# A minibinder against a DUF4097 domain

The target was a DUF4097 domain-containing protein from Promicromonosporaceae. Its site was a broad surface of strands rich in asparagine, threonine and serine, bordered by valine-bearing loops and several charged residues.

Target sequence: MSTDSWTVTGPQTLELDGVTSVDAHVVDGRLDIVAHDDPAVRVEVHSVEGRSLEVRLVDGRLVIEHESGLSGWGSFVKRFVDFGGKARADIHVAVPAGTTVRLGTVRGEGLLAGTTAGASVSTVTGSLLVSRTAGELRINTVSGEVAVRGHAGDVTSNTVSADVVVSGSADVVTSTSVSGGVTFDLATQPRQVRINTVSGDALLRVPDDRAVEASVQSASGRVTVGGLQVTGGGAARVSGAGRAGTRGVTQLRVTGVSGDVTVIGSVPDDAPDPAAAAEDVTAPLGEV

Starting binder, 64 residues: DRLDLLREVLDNFVENWLRDVKGFPFPTDVDYHFEGDTVVIVVVVYDGDHPIRYRVRLDEDAYR

Co-folded model of the target and the binder:
């Protein structure tokens, strides 16, 4: 077991062995976590303004965060000093691809790239970019934009008012949105997609929108699958097999209030469809 | 119905946030409440012991 701690007040580089996970956040500034071909983790702090950073390594878990005074009367005094100062940092972390990552910002920008063992990325009002990653991905934002490009693996997205855009491949996608718009552009046919929304719109692009079975519980939101409208409480099956023999079936579940959900395909519609039959459920019917 | 669906989505958002975000990678908290027919989502960010509150409002027209 190893336990190490550093207080960082300005530019500094740390090289650390035995790191299996990174939990890092900034309030303001920039936090990059990028895969590299070295088994050691390199933490490059380019600047620190206001509150210092604490870097801790405990049993293979690397934690990077601004110091907080979360205790007692001493915390009150620190709060006055820190309140007039900044909590801003510019940090680049190079990790082995197999490192598990939790990346967070309040207002800062974040980048996660090249990791394969799963990640959680979160922001309040910042912006986050995730590029060429694999494993389970969790996204949480209030009003900060999040873009994911080239992800392979299951995705869970959670937003209040921010737009979230995801492109890549996934087997299971779960999206919860209050008013933010979400887009999932998937290069492979997912097995399961669950969309929960109050008023935010969702766009799902899959290779074959004919291979989608939808179950919808929505008060007034419009759900459209390949041009077939599904509304209210009901179930619909757009196509059982899609294009002959080459695609799985996507199970789509929508829970919503007023948000619209649109599913479109990326395969041209003019290809022959040997088994296409659409079932349209446009009136309130009993659910199974 | 509509209110049940609204609460289901909001409860799910809060649960996901508390599972994934609170404590690590940064110190936040989240909840929602009604002010009349308006839903107010409050995210608290702790800057030391000082709470900074972000409020997001969803008016009745959005979920009616």
């Amino acid at each position: 077991m190893s336990t190490d701690s550093w207080t960082v007040t300005g530019p500094q580089t740390l090289e650390l062995d035995g790191v299996t996970s990174v939990d890092a956040h900034v309030v303001d500034g920039r936090l990059d976590i990028v895969a590299h071909d070295d088994p050691a983790v390199r933490v490059e702090v380019h600047s620190v303004e206001g509150r210092s950073l604490e870097v801790r390594l405990v049993d293979g878990r690397l934690v990077i965060e601004h110091e907080s005074g979360l205790s007692g009367w001493g915390s009150f005094v620190k709060r006055f000093v820190d309140f007039g100062g900044k909590a801003r940092a510019d940090i680049h972390v190079a990790v082995p691809a197999g490192t598990t990552v939790r990346l967070g910002t309040v207002r800062g920008e974040g980048l996660l790239a090249g990791t394969t063992a799963g990640a959680s990325v979160s922001t309040v009002t910042g912006s986050l970019l995730v590029s060429r990653t694999a494993g389970e991905l969790r996204i949480n934002t209030v009003s900060g934009e999040v873009a994911v490009r080239g992800h392979a693996g299951d995705v869970t997205s959670n937003t209040v008012s921010a737009d979230v855009v995801v492109s890549g491949s996934a087997d299971v996608v779960t999206s919860t949105s209050v008013s933010g718009g979400v887009t999932f552009d998937l290069a492979t046919q997912p097995r399961q997609v669950r969309i929960n929304t109050v008023s935010g719109d969702a766009l799902l692009r899959v290779p074959d929108d004919r291979a989608v079975e939808a179950s919808v519980q929505s008060a007034s939101g419009r759900v459209t699958v390949g041009g077939l409208q599904v509304t209210g409480g009901g179930a619909a099956r757009v196509s059982g097999a899609g294009r002959a023999g080459t695609r799985g079936v996507t199970q789509l579940r929508v829970t919503g209030v007023s948000g619209d959900v649109t599913v479109i395909g990326s395969v041209p519609d003019d290809a022959p469809d040997p088994a296409a039959a659409a079932e349209d459920v446009t009136a309130p019917l009993g659910e199974v | 119905d509509r209110l049940d669906l609204l609460r289901e989505v909001l409860d799910n958002f809060v649960e996901n946030w508390l599972r994934d975000v609170k404590g690590f990678p940064f110190p936040t908290d989240v909840d929602y409440h009604f002010e009349g027919d308006t839903v107010v989502i409050v995210v608290v960010v702790y800057d030391g012991d000082h709470p900074i509150r972000y409020r997001v409002r969803l008016d009745e027209d959005a979920y009616r």

The binder laid a helix, a loop and strands against this site. At each step, a script made replacements in the template, the best binder so far. All structures and binding changes described here were computational predictions, not experimental observations.

## The helix and the loop that follows it

The predicted verdict on the first step, D20N with F24I, was essentially unchanged binding, and the template stayed. Binder Asp20 had formed a salt bridge with target Arg138. Neutral Asn20 gave that up but kept the hydrogen bond to target Asn140, while binder Ile24 rested against target Arg102, which Phe24 had only grazed. The changes may have offset each other.

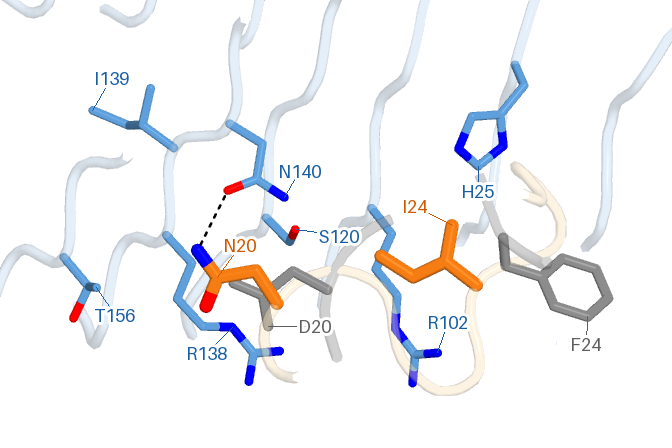
D20N and F24I near target Arg102, Arg138 and Asn140, with old side chains gray, new ones orange and target residues blue. Only one of the repeated predictions is pictured each time, with dashes for its possible hydrogen bonds; a bond that most other predictions lack is treated as absent in the text.

The computed effect of F24W on binding was detrimental. The larger ring reached target Gly104, Ser122 and Thr123, but the binder's helix lost contacts with target Asn158 and Val178. Accommodating tryptophan may have disturbed the helix's seating.

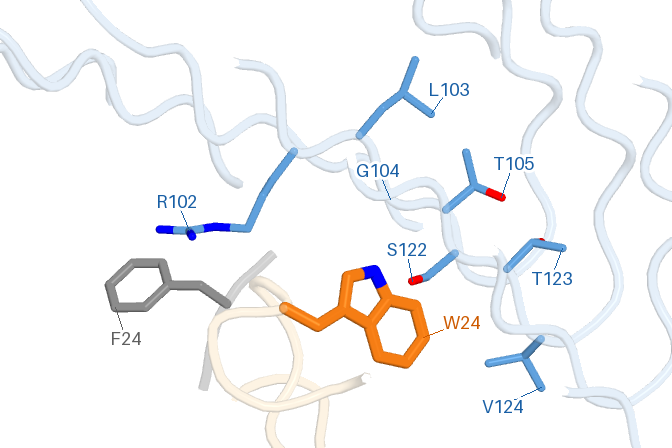
F24W with target Arg102, Gly104, Ser122 and Thr123.

With P25R and V56T, predicted binding came out stronger than for the template, and both were carried forward. Binder Pro25 had simply leaned on target His25. Arg25 made a backbone hydrogen bond to that residue and reached target Val63 and Glu65, forming a salt bridge with the latter despite the nearby positive charge of target Arg56. Binder Thr56 touched target Val160, as valine had. The new charge pair was the likelier contributor, although this step did not isolate it.

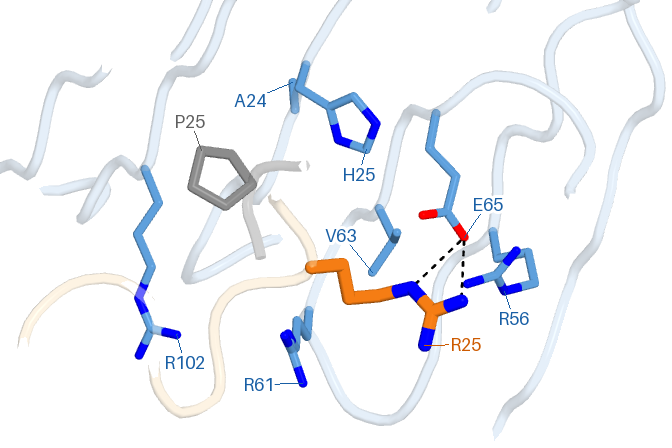
P25R with target His25, Arg56, Val63 and Glu65.

F13W with L58A was a probable impairment in the model. Binder Trp13 retained phenylalanine's contacts with target Asn158 and Val160 and traded Thr159 for Thr176. Binder Leu58 had covered target Val178 and Val198, whereas alanine scarcely reached Val178. Lost hydrophobic cover was a plausible cost, but either replacement could have been responsible.

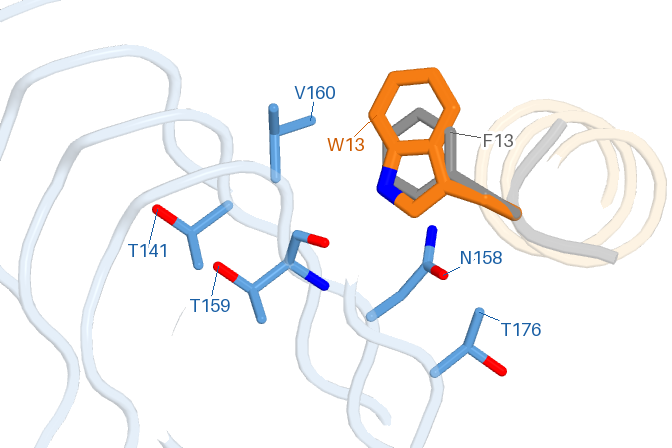
F13W with target Asn158, Thr159, Val160 and Thr176.

The predicted outcome of F24S for engagement of the target was an improvement, and it entered the template. Binder Phe24 had by now spread across target Asp23, Arg102, Leu103 and Gly104; serine touched only Arg102. Meanwhile, binder Asp20 moved its salt bridge from target Arg138 to Arg102 and hydrogen-bonded to Ser120. A small polar residue perhaps let the loop settle better on this charged edge.

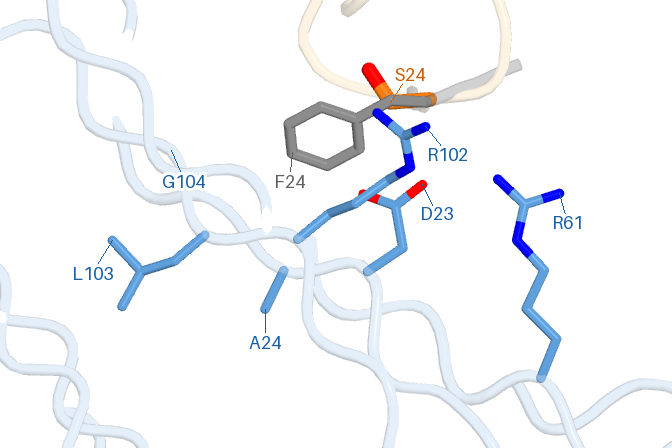
F24S with target Asp23, Arg102, Leu103 and Gly104.

When F13W, R25M and F26L were made together, binding was expected to be poorer. Binder Trp13 added hydrogen bonds to target Asn158 and Thr159, but Met25 could not pair with target Glu65. Binder Phe26 had lain across target His25, Gly104, Thr105 and Ser122, and leucine reached only His25. The loop's losses may have outweighed the helix's gains.

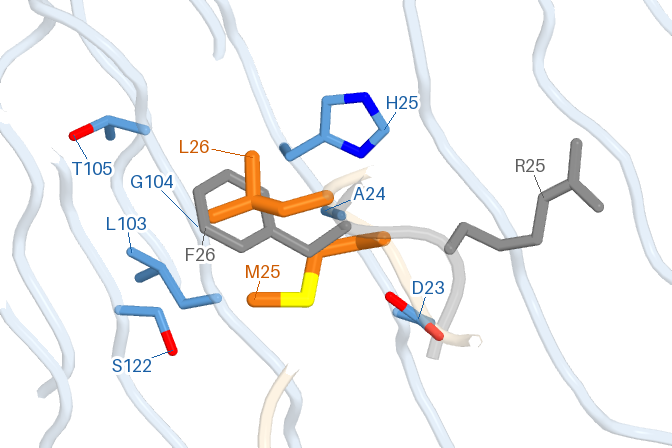
R25M and F26L with target Asp23, His25, Gly104 and Ser122.

The modelled verdict on F26Y was greatly reduced binding. Tyrosine added only a hydroxyl, yet of the binder ring's former partners it kept just target His25. Binder Pro27 also lost its hold on that histidine. The shallow surface over target Gly104 apparently suited a plain phenyl ring, with little allowance for a polar tip.

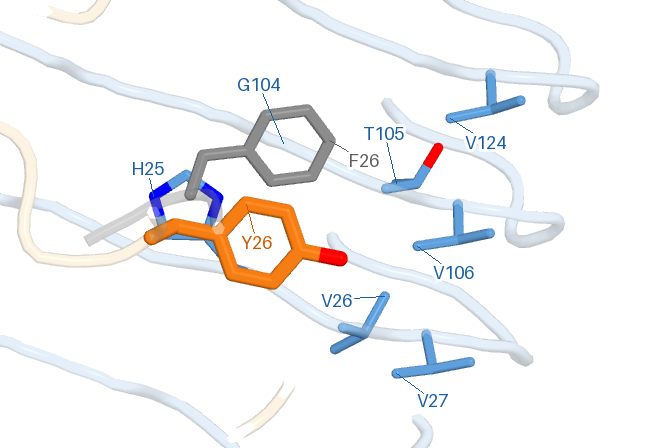
F26Y with target His25, Gly104, Thr105 and Val106.

The predicted effect of R25L on binding was strongly detrimental. Binder Leu25 still lay against target Asp23, Val63 and Glu65 and made backbone hydrogen bonds, but the salt bridge to Glu65 was gone. Because this replacement stood alone, it suggested that arginine's charge mattered beyond the space it filled.

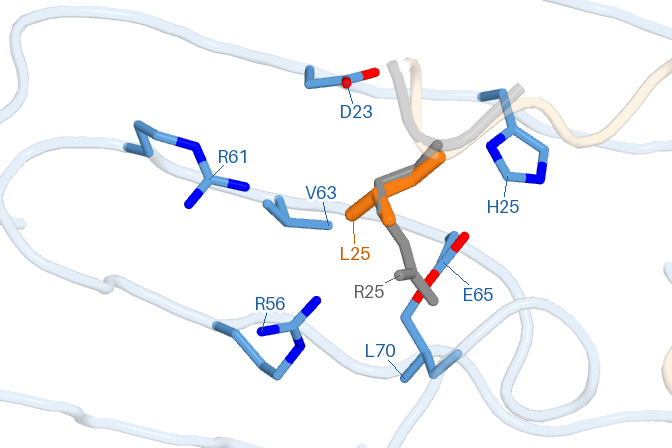
R25L with target Asp23, His25, Val63 and Glu65.

With F13L, F26I and G48P, computed binding came out far weaker than for the template. Binder Leu13 left target Thr159 and Val160, Ile26 kept only target His25, and Pro48 lost glycine's marginal contact with target Gly69. The whole binder shifted. Removing both flat rings probably loosened the fit, though proline could also have strained its loop.

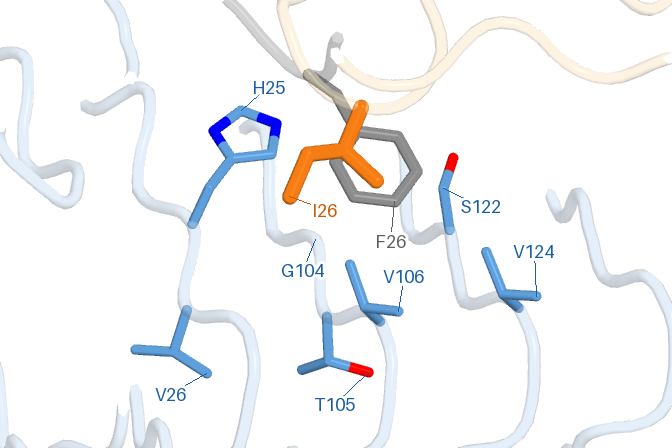
F26I with target His25, Gly104, Thr105 and Ser122.

L6Y was a probable severe impairment in the model. Binder Tyr6 kept leucine's contact with target Val198 and added Val257, while the distant binder residues Pro27 and Tyr54 lost contact with target His25 and Thr125, respectively. The bulkier ring may have tilted the binder, but the local contacts did not explain so large a loss.

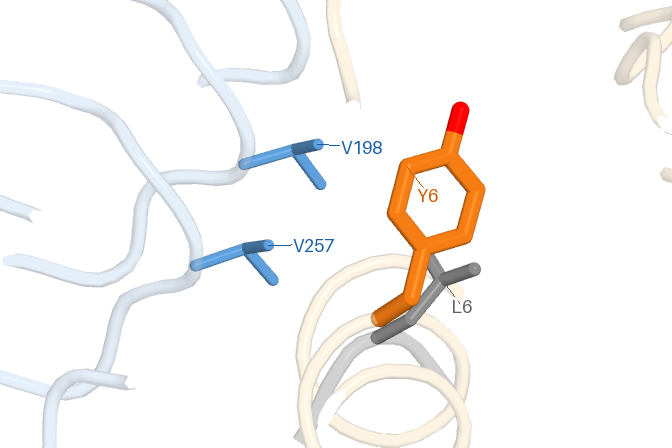
L6Y with target Val198 and Val257.

The predicted outcome of F26S, P27D and A62L for engagement was a large loss. Neither binder Ser26 nor Asp27 held a steady contact, which left the patch around target His25 without its phenyl and proline rings. Binder Leu62 touched target Val198 and Ser199 in place of alanine's backbone hydrogen bond to Ser258, apparently too little to compensate.

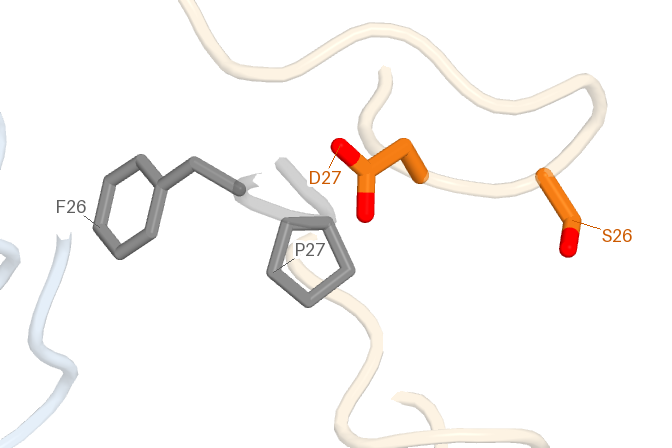
F26S and P27D, with the old binder laid onto the new pose and no target residue close enough to be drawn.

## The binder's strands and their surroundings

When H50D and Y54F were made, binding was expected to be poorer. Binder position 50 had no steady target contact before or after, and Phe54 kept tyrosine's contacts with target Val106, Val124 and Thr125. Binder Asp20 switched back from target Arg102 to Arg138. These contacts offered no clear cause.

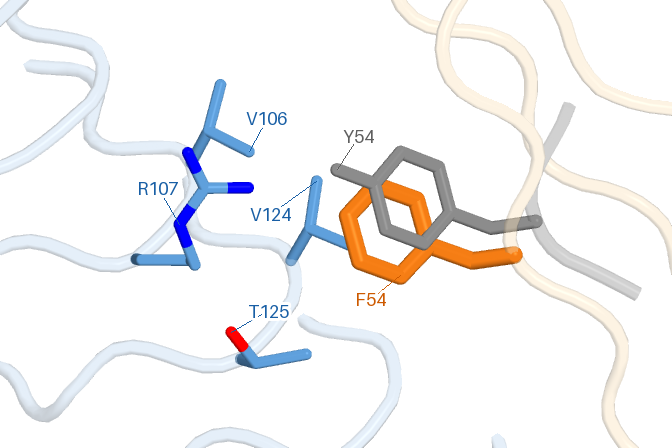
Y54F with target Val106, Val124 and Thr125.

The predicted verdict on N12Q, V21H and Y54F was improved binding, and all three joined the template. Binder Gln12 reached target Thr176, which asparagine had only brushed. Binder His21 turned valine's slight contact with target Ser122 into a hydrogen bond and also met Asn140, while Phe54 stayed on target Val106 and Val124. Longer polar side chains plausibly suited the polar strands, but no replacement could be credited alone. Both Y54F and the return of binder Asp20 to target Arg138, seen again here, had also accompanied the preceding loss.

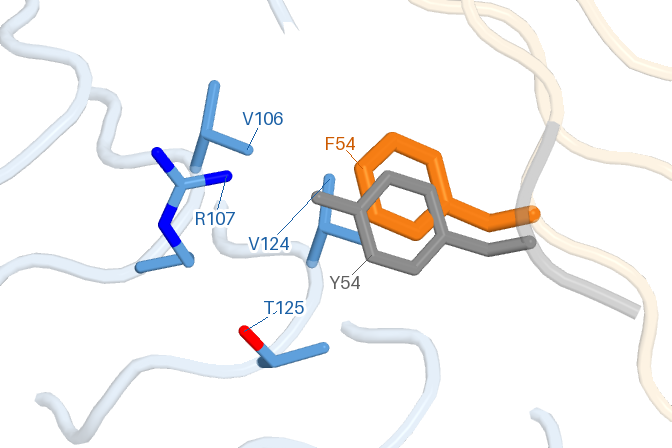
Y54F with target Val106, Arg107 and Val124.

The computed effect of D49E on binding was strongly detrimental. Binder Asp49 had barely reached target Ser75, and glutamate made no steady contact. Farther away, binder Asp20 lost contacts with target Arg102 and Asn140. The interface gave little explanation, although aspartate often stabilizes tight turns better than glutamate does.

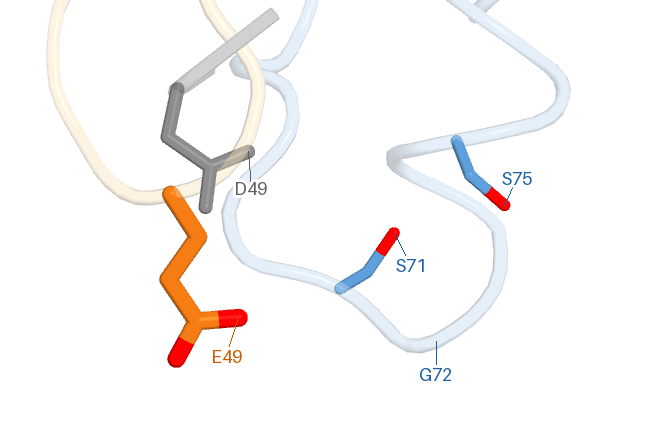
D49E with target Ser71, Gly72 and Ser75.

## Contacts along the length of the site

With V9A, F13L and F26L, predicted binding came out far weaker than for the template. Binder Val9 had sat against target Asn196, Thr197, Val198 and Thr255, Phe13 against target Asn158 to Val160, and Phe26 over the target's Gly104 patch. With all three made smaller, the model could not place the binder reliably, so no new contacts could be described. Too much hydrophobic support had probably gone at once.

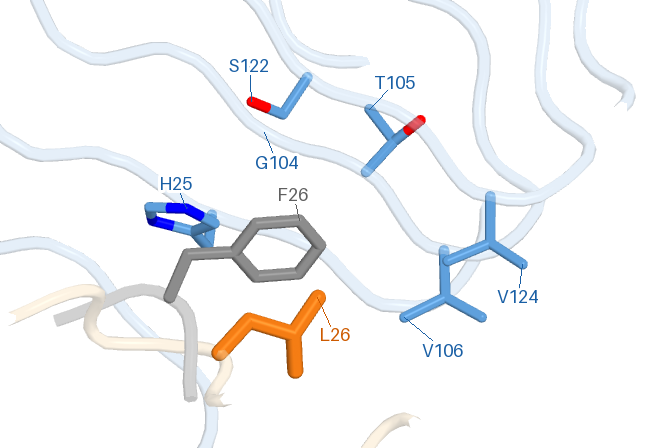
F26L with target His25, Gly104, Val106 and Ser122.

R25P with D47S was a probable impairment in the model. Binder Pro25 still touched target Glu65 but could not form a salt bridge. Binder Ser47 kept hydrogen bonding to target Arg51, but gave up aspartate's charge pairing with it and the hydrogen bonds to the backbone of target Gly69 and Gly84. Either lost charge could have contributed.

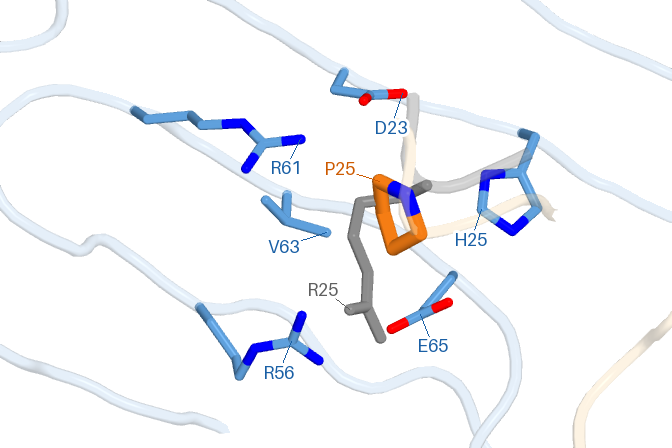
R25P with target Asp23, His25, Val63 and Glu65.

The predicted outcome of L6V, V45K and R64K for engagement was a large loss, and the binder changed position. Binder Val6 still met target Val198, but Lys45 abandoned valine's contact with target Phe83, and Lys64 lost arginine's faint contacts with target Ser220 and Ser258. Placing a charge at a hydrophobic contact was a plausible, though unisolated, cause.

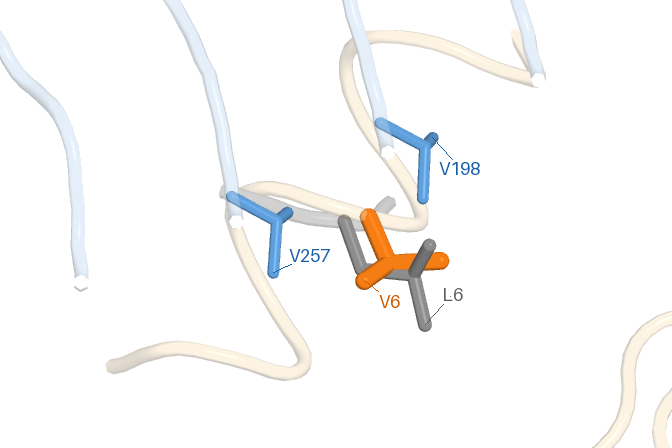
L6V with target Val198 and Val257.

## The interface as a whole

The best design was the template produced by the thirteenth step, carrying N12Q, V21H, F24S, P25R, Y54F and V56T. Its interface was modelled with confidence, and it was predicted to bind far better than the starting binder.

Final binder: DRLDLLREVLDQFVENWLRDHKGSRFPTDVDYHFEGDTVVIVVVVYDGDHPIRFRTRLDEDAYR

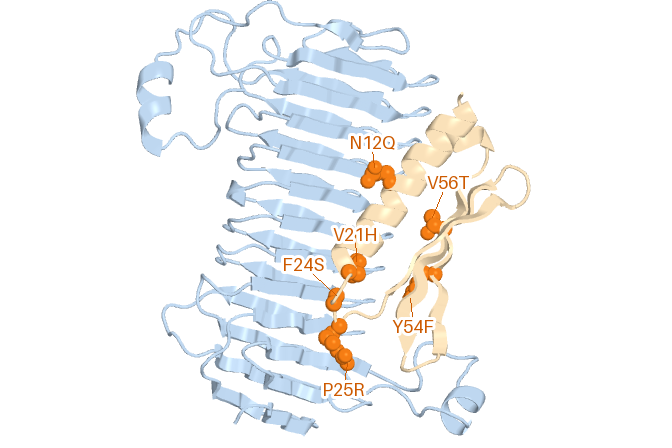
The final complex, with the target pale blue, the binder pale orange and side chains that differ from the start as orange spheres.

The predictions favored a hydrophobic binder face along the target's valine-bearing loops, supplied by Leu6, Val9, Phe13, Trp17, Ile41, Val43, Phe54 and Leu58, with binder Val45 against target Phe83. Some of these were never varied, and others only in combination. Polar binder residues Gln12, Asn16, Asp20 and His21 met the target's polar strands, and binder Asp47 paired with target Arg51.

The clearest predicted preferences lay in the binder's loop: small, polar serine at position 24, positively charged arginine at 25 facing target Glu65, and phenylalanine at 26 over target Gly104. The predictions disfavored tryptophan at binder position 24, neutral residues at 25, tyrosine at 6 or 26, and glutamate at 49, as well as every combination that shrank Phe13 or Phe26. Well-matched shape and charge appeared to count for more than added bulk.